# Mutations in a nanobody designed against an Rrf2 family regulator

The target was an Rrf2 family transcriptional regulator from Gammaproteobacteria.

Target sequence: MQLSLYTDYSLRVLLFLGSNPGRRVTMTEIAERYGISKEHLRKVVHLLAQLDIIETFRGKNGGFVLKQSPAEINIGQLVAVTEPRAPVIDCDTQPCILTAACSLKAMLGRAEKAFYDALSEYTLADLLKHKPMQTILRVSSA

Starting nanobody, numbered sequentially: EVQLVESGGGVVQPGGSLRLSCVASRIDLSRYSIAWYRQTPGNQRDWLATILPGGKTYYADSVKGRFTVSRDNAKNTVYLQMNSLRPEDTALYYCRDFLSTYWGQGTLVTVSS

Folding the sequences together gives this model.
């Protein structure tokens, strides 16, 4: 099972920002550190700003910072917003005599719920406790 | 869309205690991370504490050891127990899920002699 690129990049942006607290970070810095496209990052940054998770600044000294504390940001709830919400099996748009009573759909729904429930036991603050990761992501101040 | 309602604020003397409540009527709060905030006039809201669905808690350094966040899932309520209150704790207090775009009216806590 693999998370979407949108979810992956959202988590990477947040890890980068959390590793560089109080510092305005640019899209270029993130793209260079992770070796990823600025175009993909734009969508992620727009979503995080819409959710009021980051604050953005325009201009030459622009960039973005975390607006919320890392301990406010629940991983499971964030992933639920960034992952596509399509049913694992689509019984509603295809002929299926078992639509209302489908035991397979119910079982897969419980598995999906368990996945998000497990992630909901963590915040961004929990991920940032990992010192080797912080060392890799931290940018030198001037 | 979902509004959380804060209550339990009031006037207390320094060193006193107060318990705030955060209630919702249409969602199951046991599924959400709920955080407490406070705001003094002319300042931004400060994060104070978070409680996760599984019960794990986090605190800002300014309130650690004095404030305790807890939940009662049977009552669909999150609490903030505030002990050893100081005049600088005087503020309007809010609870919120981090993805919410709305703030409630808050509940006022005044600490004065």

All structures and binding outcomes here are computed predictions, not assay results.

## L99→F

As a result of L99→F in CDR3, predicted affinity fell sharply. The leucine had rested against the target's helical residues L51 and Q77, whereas the mutant could not be placed reliably. A rigid aromatic ring may have fitted this site poorly. The starting design remained the parent, the best design so far.

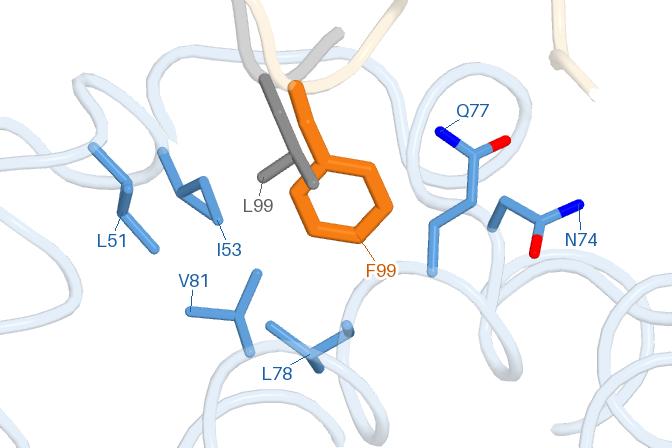
L99→F overlaid on the parent's pose near target L51 and Q77, with the old side chain gray, the new one orange and target residues blue. Here and below, any dashes link polar atoms that lie close in one sampled model; the text goes by what most predictions agree on, which may be fewer bonds.

## P53→F and F98→P

The outcome of P53→F in CDR2 with F98→P in CDR3 was a large loss in predicted binding. P53 had only grazed target N74 and S120, but F98 had lain against target I53, Q68, E72, I73, N74, Q77 and L78. Proline offers neither that broad surface nor a backbone NH, though either mutation could have been responsible. The mutant lacked a dependable binding mode and was dropped.

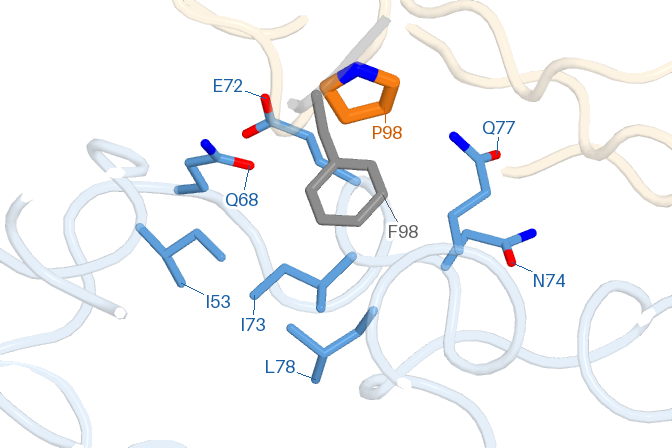
F98→P overlaid on the parent's pose, among target I53, Q68, I73 and L78.

## G54→K

The predicted affinity of the G54→K mutant, set against the parent, came out ahead. This CDR2 glycine had scarcely reached the target's helical E121, whereas lysine lay along it and formed a salt bridge. The new charge pair apparently outweighed a lost contact between binder L52 and target Y122. This mutant became the parent.

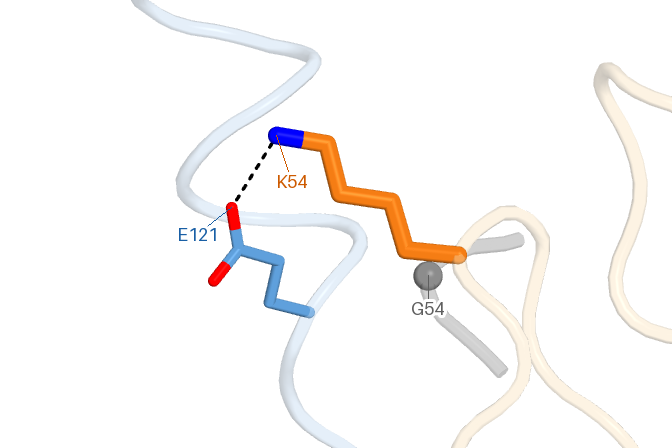
G54→K beside target E121.

## S33→F and L99→F

It would seem that S33→F with L99→F left predicted affinity much lower. In CDR1, S33 had hydrogen-bonded to target N74 and, through its backbone, to Q77. No credible complex emerged, and the parent was kept. Since L99→F had been damaging alone, this said little about position 33.

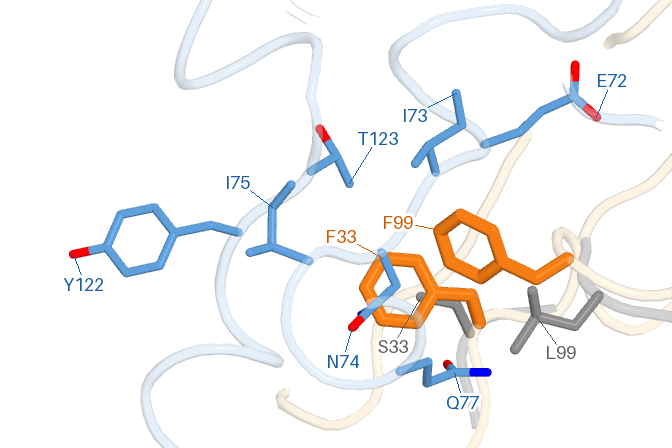
S33→F and L99→F overlaid on the parent's pose, with target N74 and Q77.

## K54→H, Y58→F and T101→V

With K54→H, Y58→F and T101→V, predicted affinity dropped steeply. Histidine, shorter and mostly neutral, was unlikely to preserve the salt bridge to target E121, and phenylalanine lacked the hydroxyl with which Y58, in CDR2, could bond to target D126. T101, in CDR3, had only brushed target Q50. The two polar losses were plausible causes, but the pose was uncertain. None of the mutations was retained.

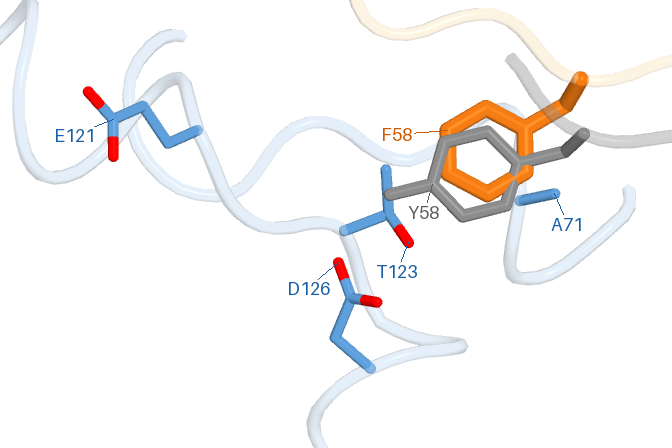
Y58→F near target A71, T123 and D126.

## P53→Q

P53→Q made essentially no difference to modelled engagement of the target. Unlike proline, glutamine hydrogen-bonded to target N74 and Q77, while binder S33 exchanged its bond to N74 for another to Q77. The polar network was perhaps more rearranged than strengthened, and the parent stood.

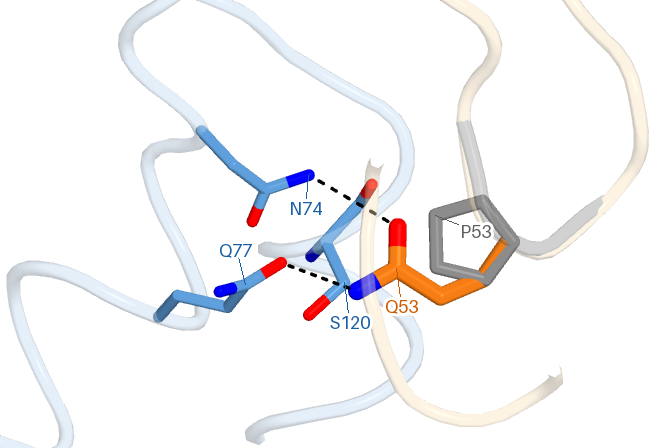
P53→Q beside target N74, Q77 and S120.

## P53→F

Compared with the parent, the P53→F mutant came out far behind in predicted affinity, with no trustworthy pose. Because glutamine had been tolerated here, losing proline was probably not the difficulty. More likely, the polar site by target N74 could accept a flexible amide but not a bulky ring. The mutation was discarded.

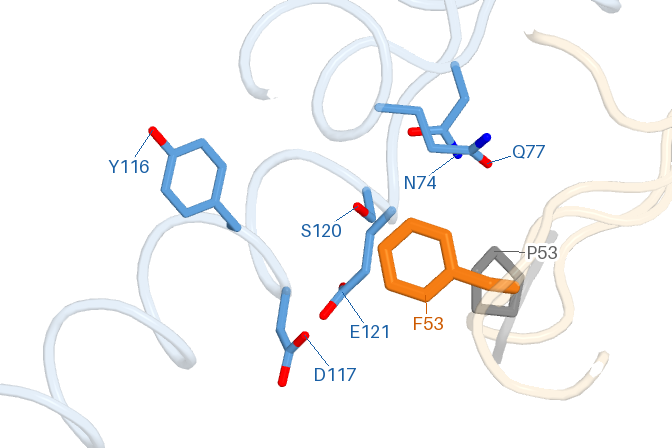
P53→F overlaid on the parent's pose, near target N74, Q77 and S120.

## D97→E and L99→F

Together, D97→E and L99→F appeared to leave predicted affinity far lower. D97, in CDR3, had hydrogen-bonded to target Q77, and glutamate would carry the same charge one carbon farther out. Its effect could not be separated from that of F99, and the binding geometry was unresolved. The parent was unchanged.

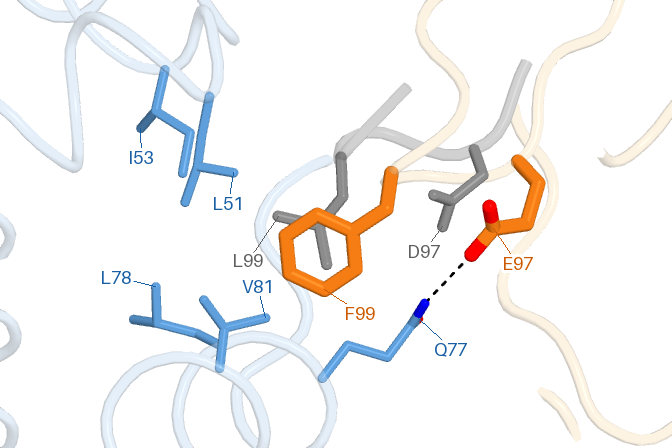
D97→E and L99→F near target L51, Q77 and V81.

## Y58→W and F98→Y

As a result of Y58→W and F98→Y, predicted affinity decreased. Tryptophan touched target A71, A125, D126 and K129 but gave up the T123 contact and the hydrogen bond to D126. Tyrosine at 98 lost target I53, Q68 and L78, perhaps because its hydroxyl suited that partly nonpolar site poorly. Elsewhere, binder L52 regained target Y122, and binder S33 lost its bond to N74. Either larger ring could have been costly, and neither was kept.

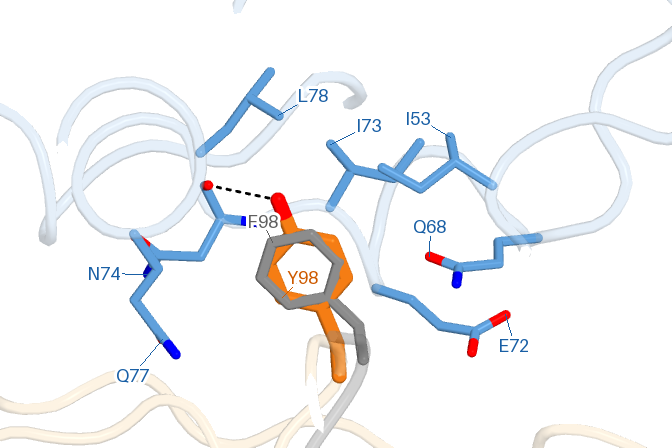
F98→Y among target I53, Q68, I73 and L78.

## T50→S, L52→V and F98→D

The outcome of T50→S, L52→V and F98→D was a severe loss of modelled binding. In CDR2, T50 had hydrogen-bonded to the backbone of target A71, and L52 had leaned on target E121 and T123. All three replacements were smaller, and aspartate would put a negative charge near target E72. Lost packing and repulsion may both have contributed, but no reliable complex was available to tell. The parent was retained.

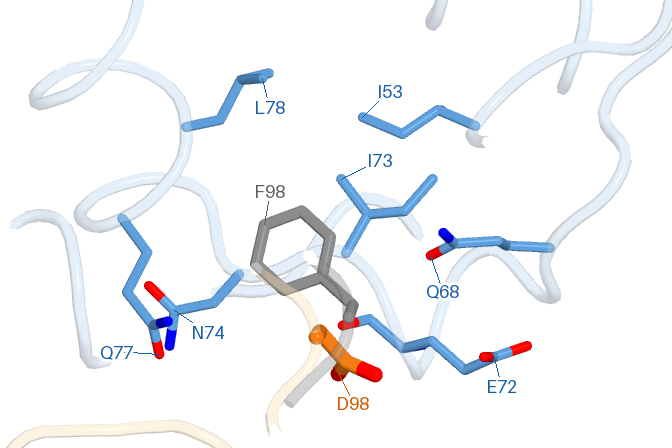
F98→D overlaid on the parent's pose, near target E72, I73 and L78.

## Y58→H and T101→Q

The mutant carrying Y58→H and T101→Q came out ahead of the parent in predicted affinity. Histidine kept the contact with target A71 and hydrogen-bonded to both T123 and D126, where tyrosine had bonded only to D126. Binder K56 gained a bond to the backbone of target E121, and binder L52 recovered target Y122. Q101, like threonine, hardly met target Q50. The contacts pointed toward histidine, although it was not tested alone. Both mutations passed into the new parent.

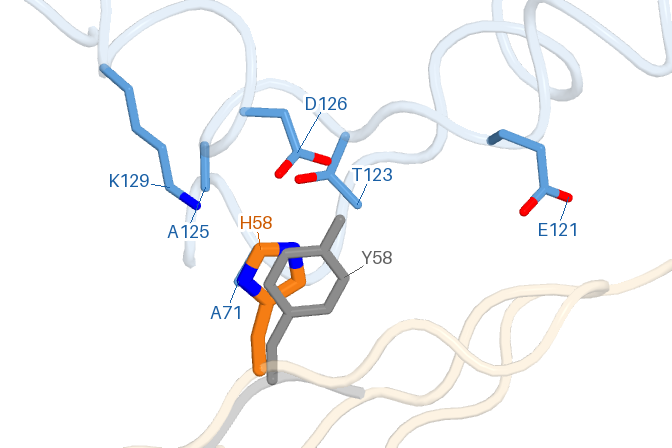
Y58→H beside target A71, T123 and D126.

## P53→E, F98→Y and Q101→F

It would seem that P53→E, F98→Y and Q101→F greatly weakened predicted binding. They placed an acid near a target surface bearing E121, a hydroxyl on the extensively packed ring at 98, and an aromatic group at the interface's edge. Without a convincing pose the cause stayed open, and the mutant was set aside.

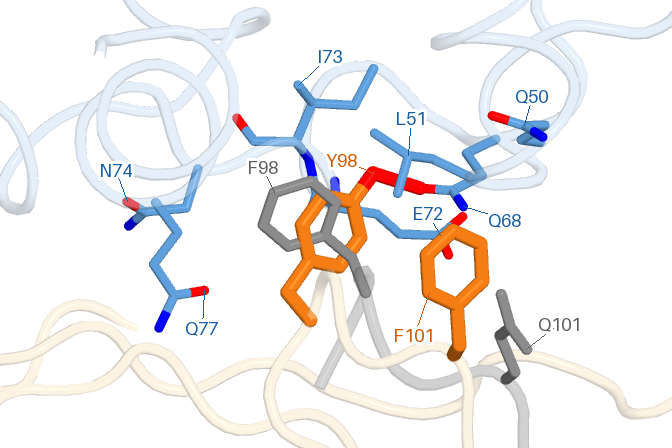
F98→Y and Q101→F with target Q50, L51, I73 and Q77.

## P53→Q, K56→R and H58→Y

With P53→Q, K56→R and H58→Y, predicted affinity held about level. Q53 again bonded to target N74 and Q77, while binder S33 lost its bond to N74. In CDR2, arginine preserved the salt bridge to target D126 but lost the bond to the E121 backbone and approached the like-charged target K129. Y58 touched target T123 instead of bonding to it. Gains and losses may have cancelled, and the parent stayed.

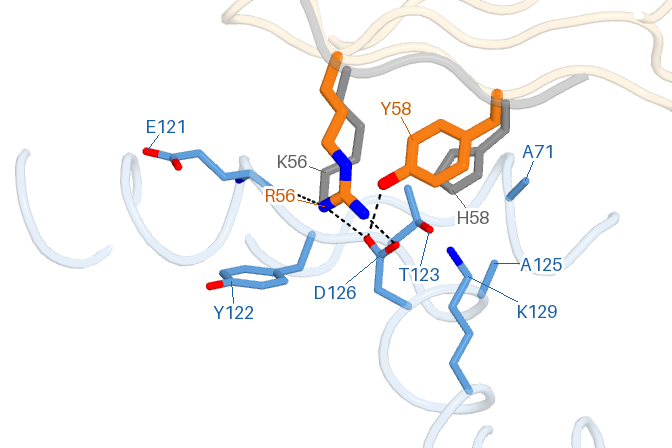
K56→R and H58→Y near target E121, T123, D126 and K129.

## S33→R, P53→E and H58→S

The result of S33→R, P53→E and H58→S was a large decline in predicted engagement. Arginine may have crowded the space by target N74 and Q77, while serine was probably too short to replace the bonds from H58 to target T123 and D126. The pose was too uncertain to judge these effects or that of glutamate, and nothing was carried forward.

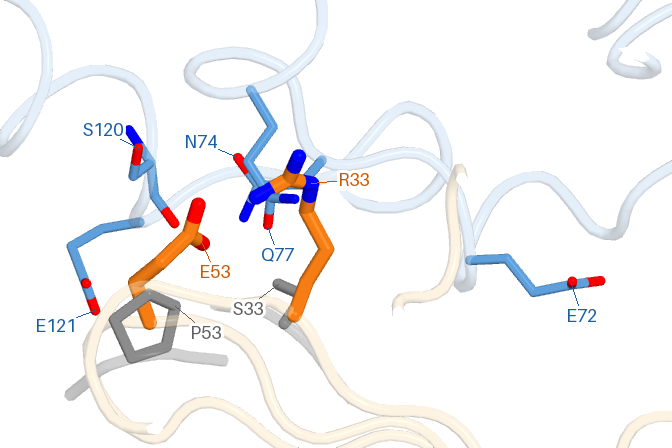
S33→R and P53→E overlaid on the parent's pose, near target N74, Q77 and E121.

## P53→Q, H58→Y and D97→P

The predicted affinity of the P53→Q, H58→Y and D97→P mutant exceeded the parent's. Q53 bonded to target N74 and Q77, and Y58 resumed its earlier contacts. Proline gave up the bond from D97 to target Q77 and made no lasting contact. Yet Q77 gained packing from binder Y32 and hydrogen bonds from binder S33 and the F98 backbone. The bonds from S33, K56 and F98 to target N74, E121 and Q68, respectively, were lost.

P53→Q and H58→Y had brought no gain alongside K56→R, so proline may have helped by shaping CDR3, though keeping K56 could also have mattered. This mutant became the parent.

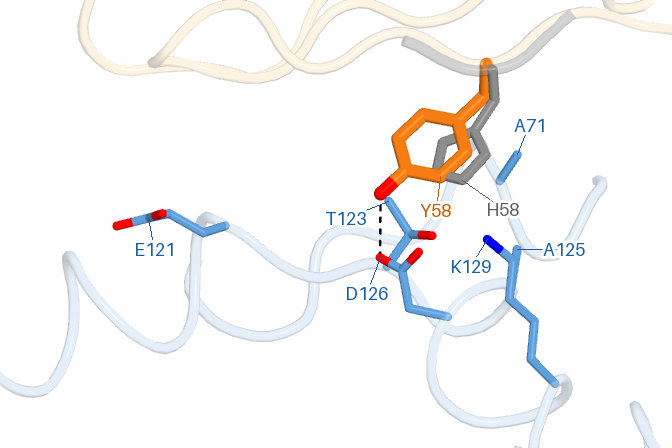
H58→Y beside target A71, T123 and D126.

## R31→Y and L99→F

R31→Y with L99→F appeared to leave predicted affinity much lower. In CDR1, tyrosine only skimmed target Q77, as arginine had. F99 extended the leucine's contact with target L51 to Q77, L78 and V81, but binder F98 lost its backbone bond to Q77. The ring may have disturbed its neighbor, although the contacts hardly explained so large a loss. The parent was kept.

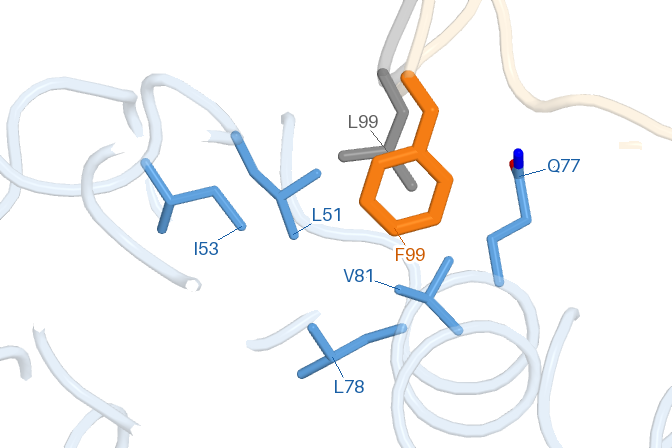
L99→F among target L51, Q77, L78 and V81.

## The best design and the target's preferences

The best design carried P53→Q, G54→K, D97→P and T101→Q. Its interface was modelled with confidence, and its predicted binding was far better than at the start.

Final sequence: EVQLVESGGGVVQPGGSLRLSCVASRIDLSRYSIAWYRQTPGNQRDWLATILQKGKTYYADSVKGRFTVSRDNAKNTVYLQMNSLRPEDTALYYCRPFLSQYWGQGTLVTVSS

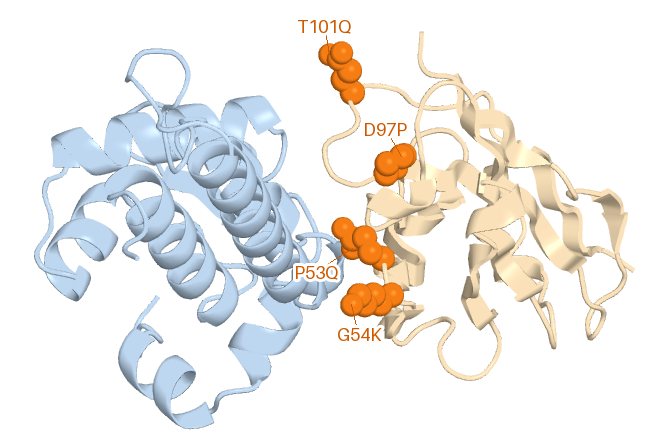
The final complex, with the target pale blue, the binder pale orange and side chains that differ from the start as orange spheres.

The predictions favored positive charges facing the target's acids: binder K54 at E121, the only gain traced to a single mutation, and K56 at D126. At binder position 58 they favored a ring able to hydrogen-bond to target D126, either tyrosine or histidine. Target N74 and Q77 were well served by the binder's small S33 and flexible, polar Q53, with proline accommodated at 97.

Binder F98 supplied broad packing across target E72, I73, N74 and Q77, while L99 met target L51 and L52 met target E121 and T123. Binder Y37, W47 and T50 covered target S69, A71 and E72 in both the starting and final designs, though none was tested alone.

The predictions argued most clearly against phenylalanine at binder position 53 or 99. Every replacement of F98 also fared worse, always in company with other mutations. Overall, they favored matched charges and hydrogen bonds around the existing hydrophobic contacts over added aromatic bulk.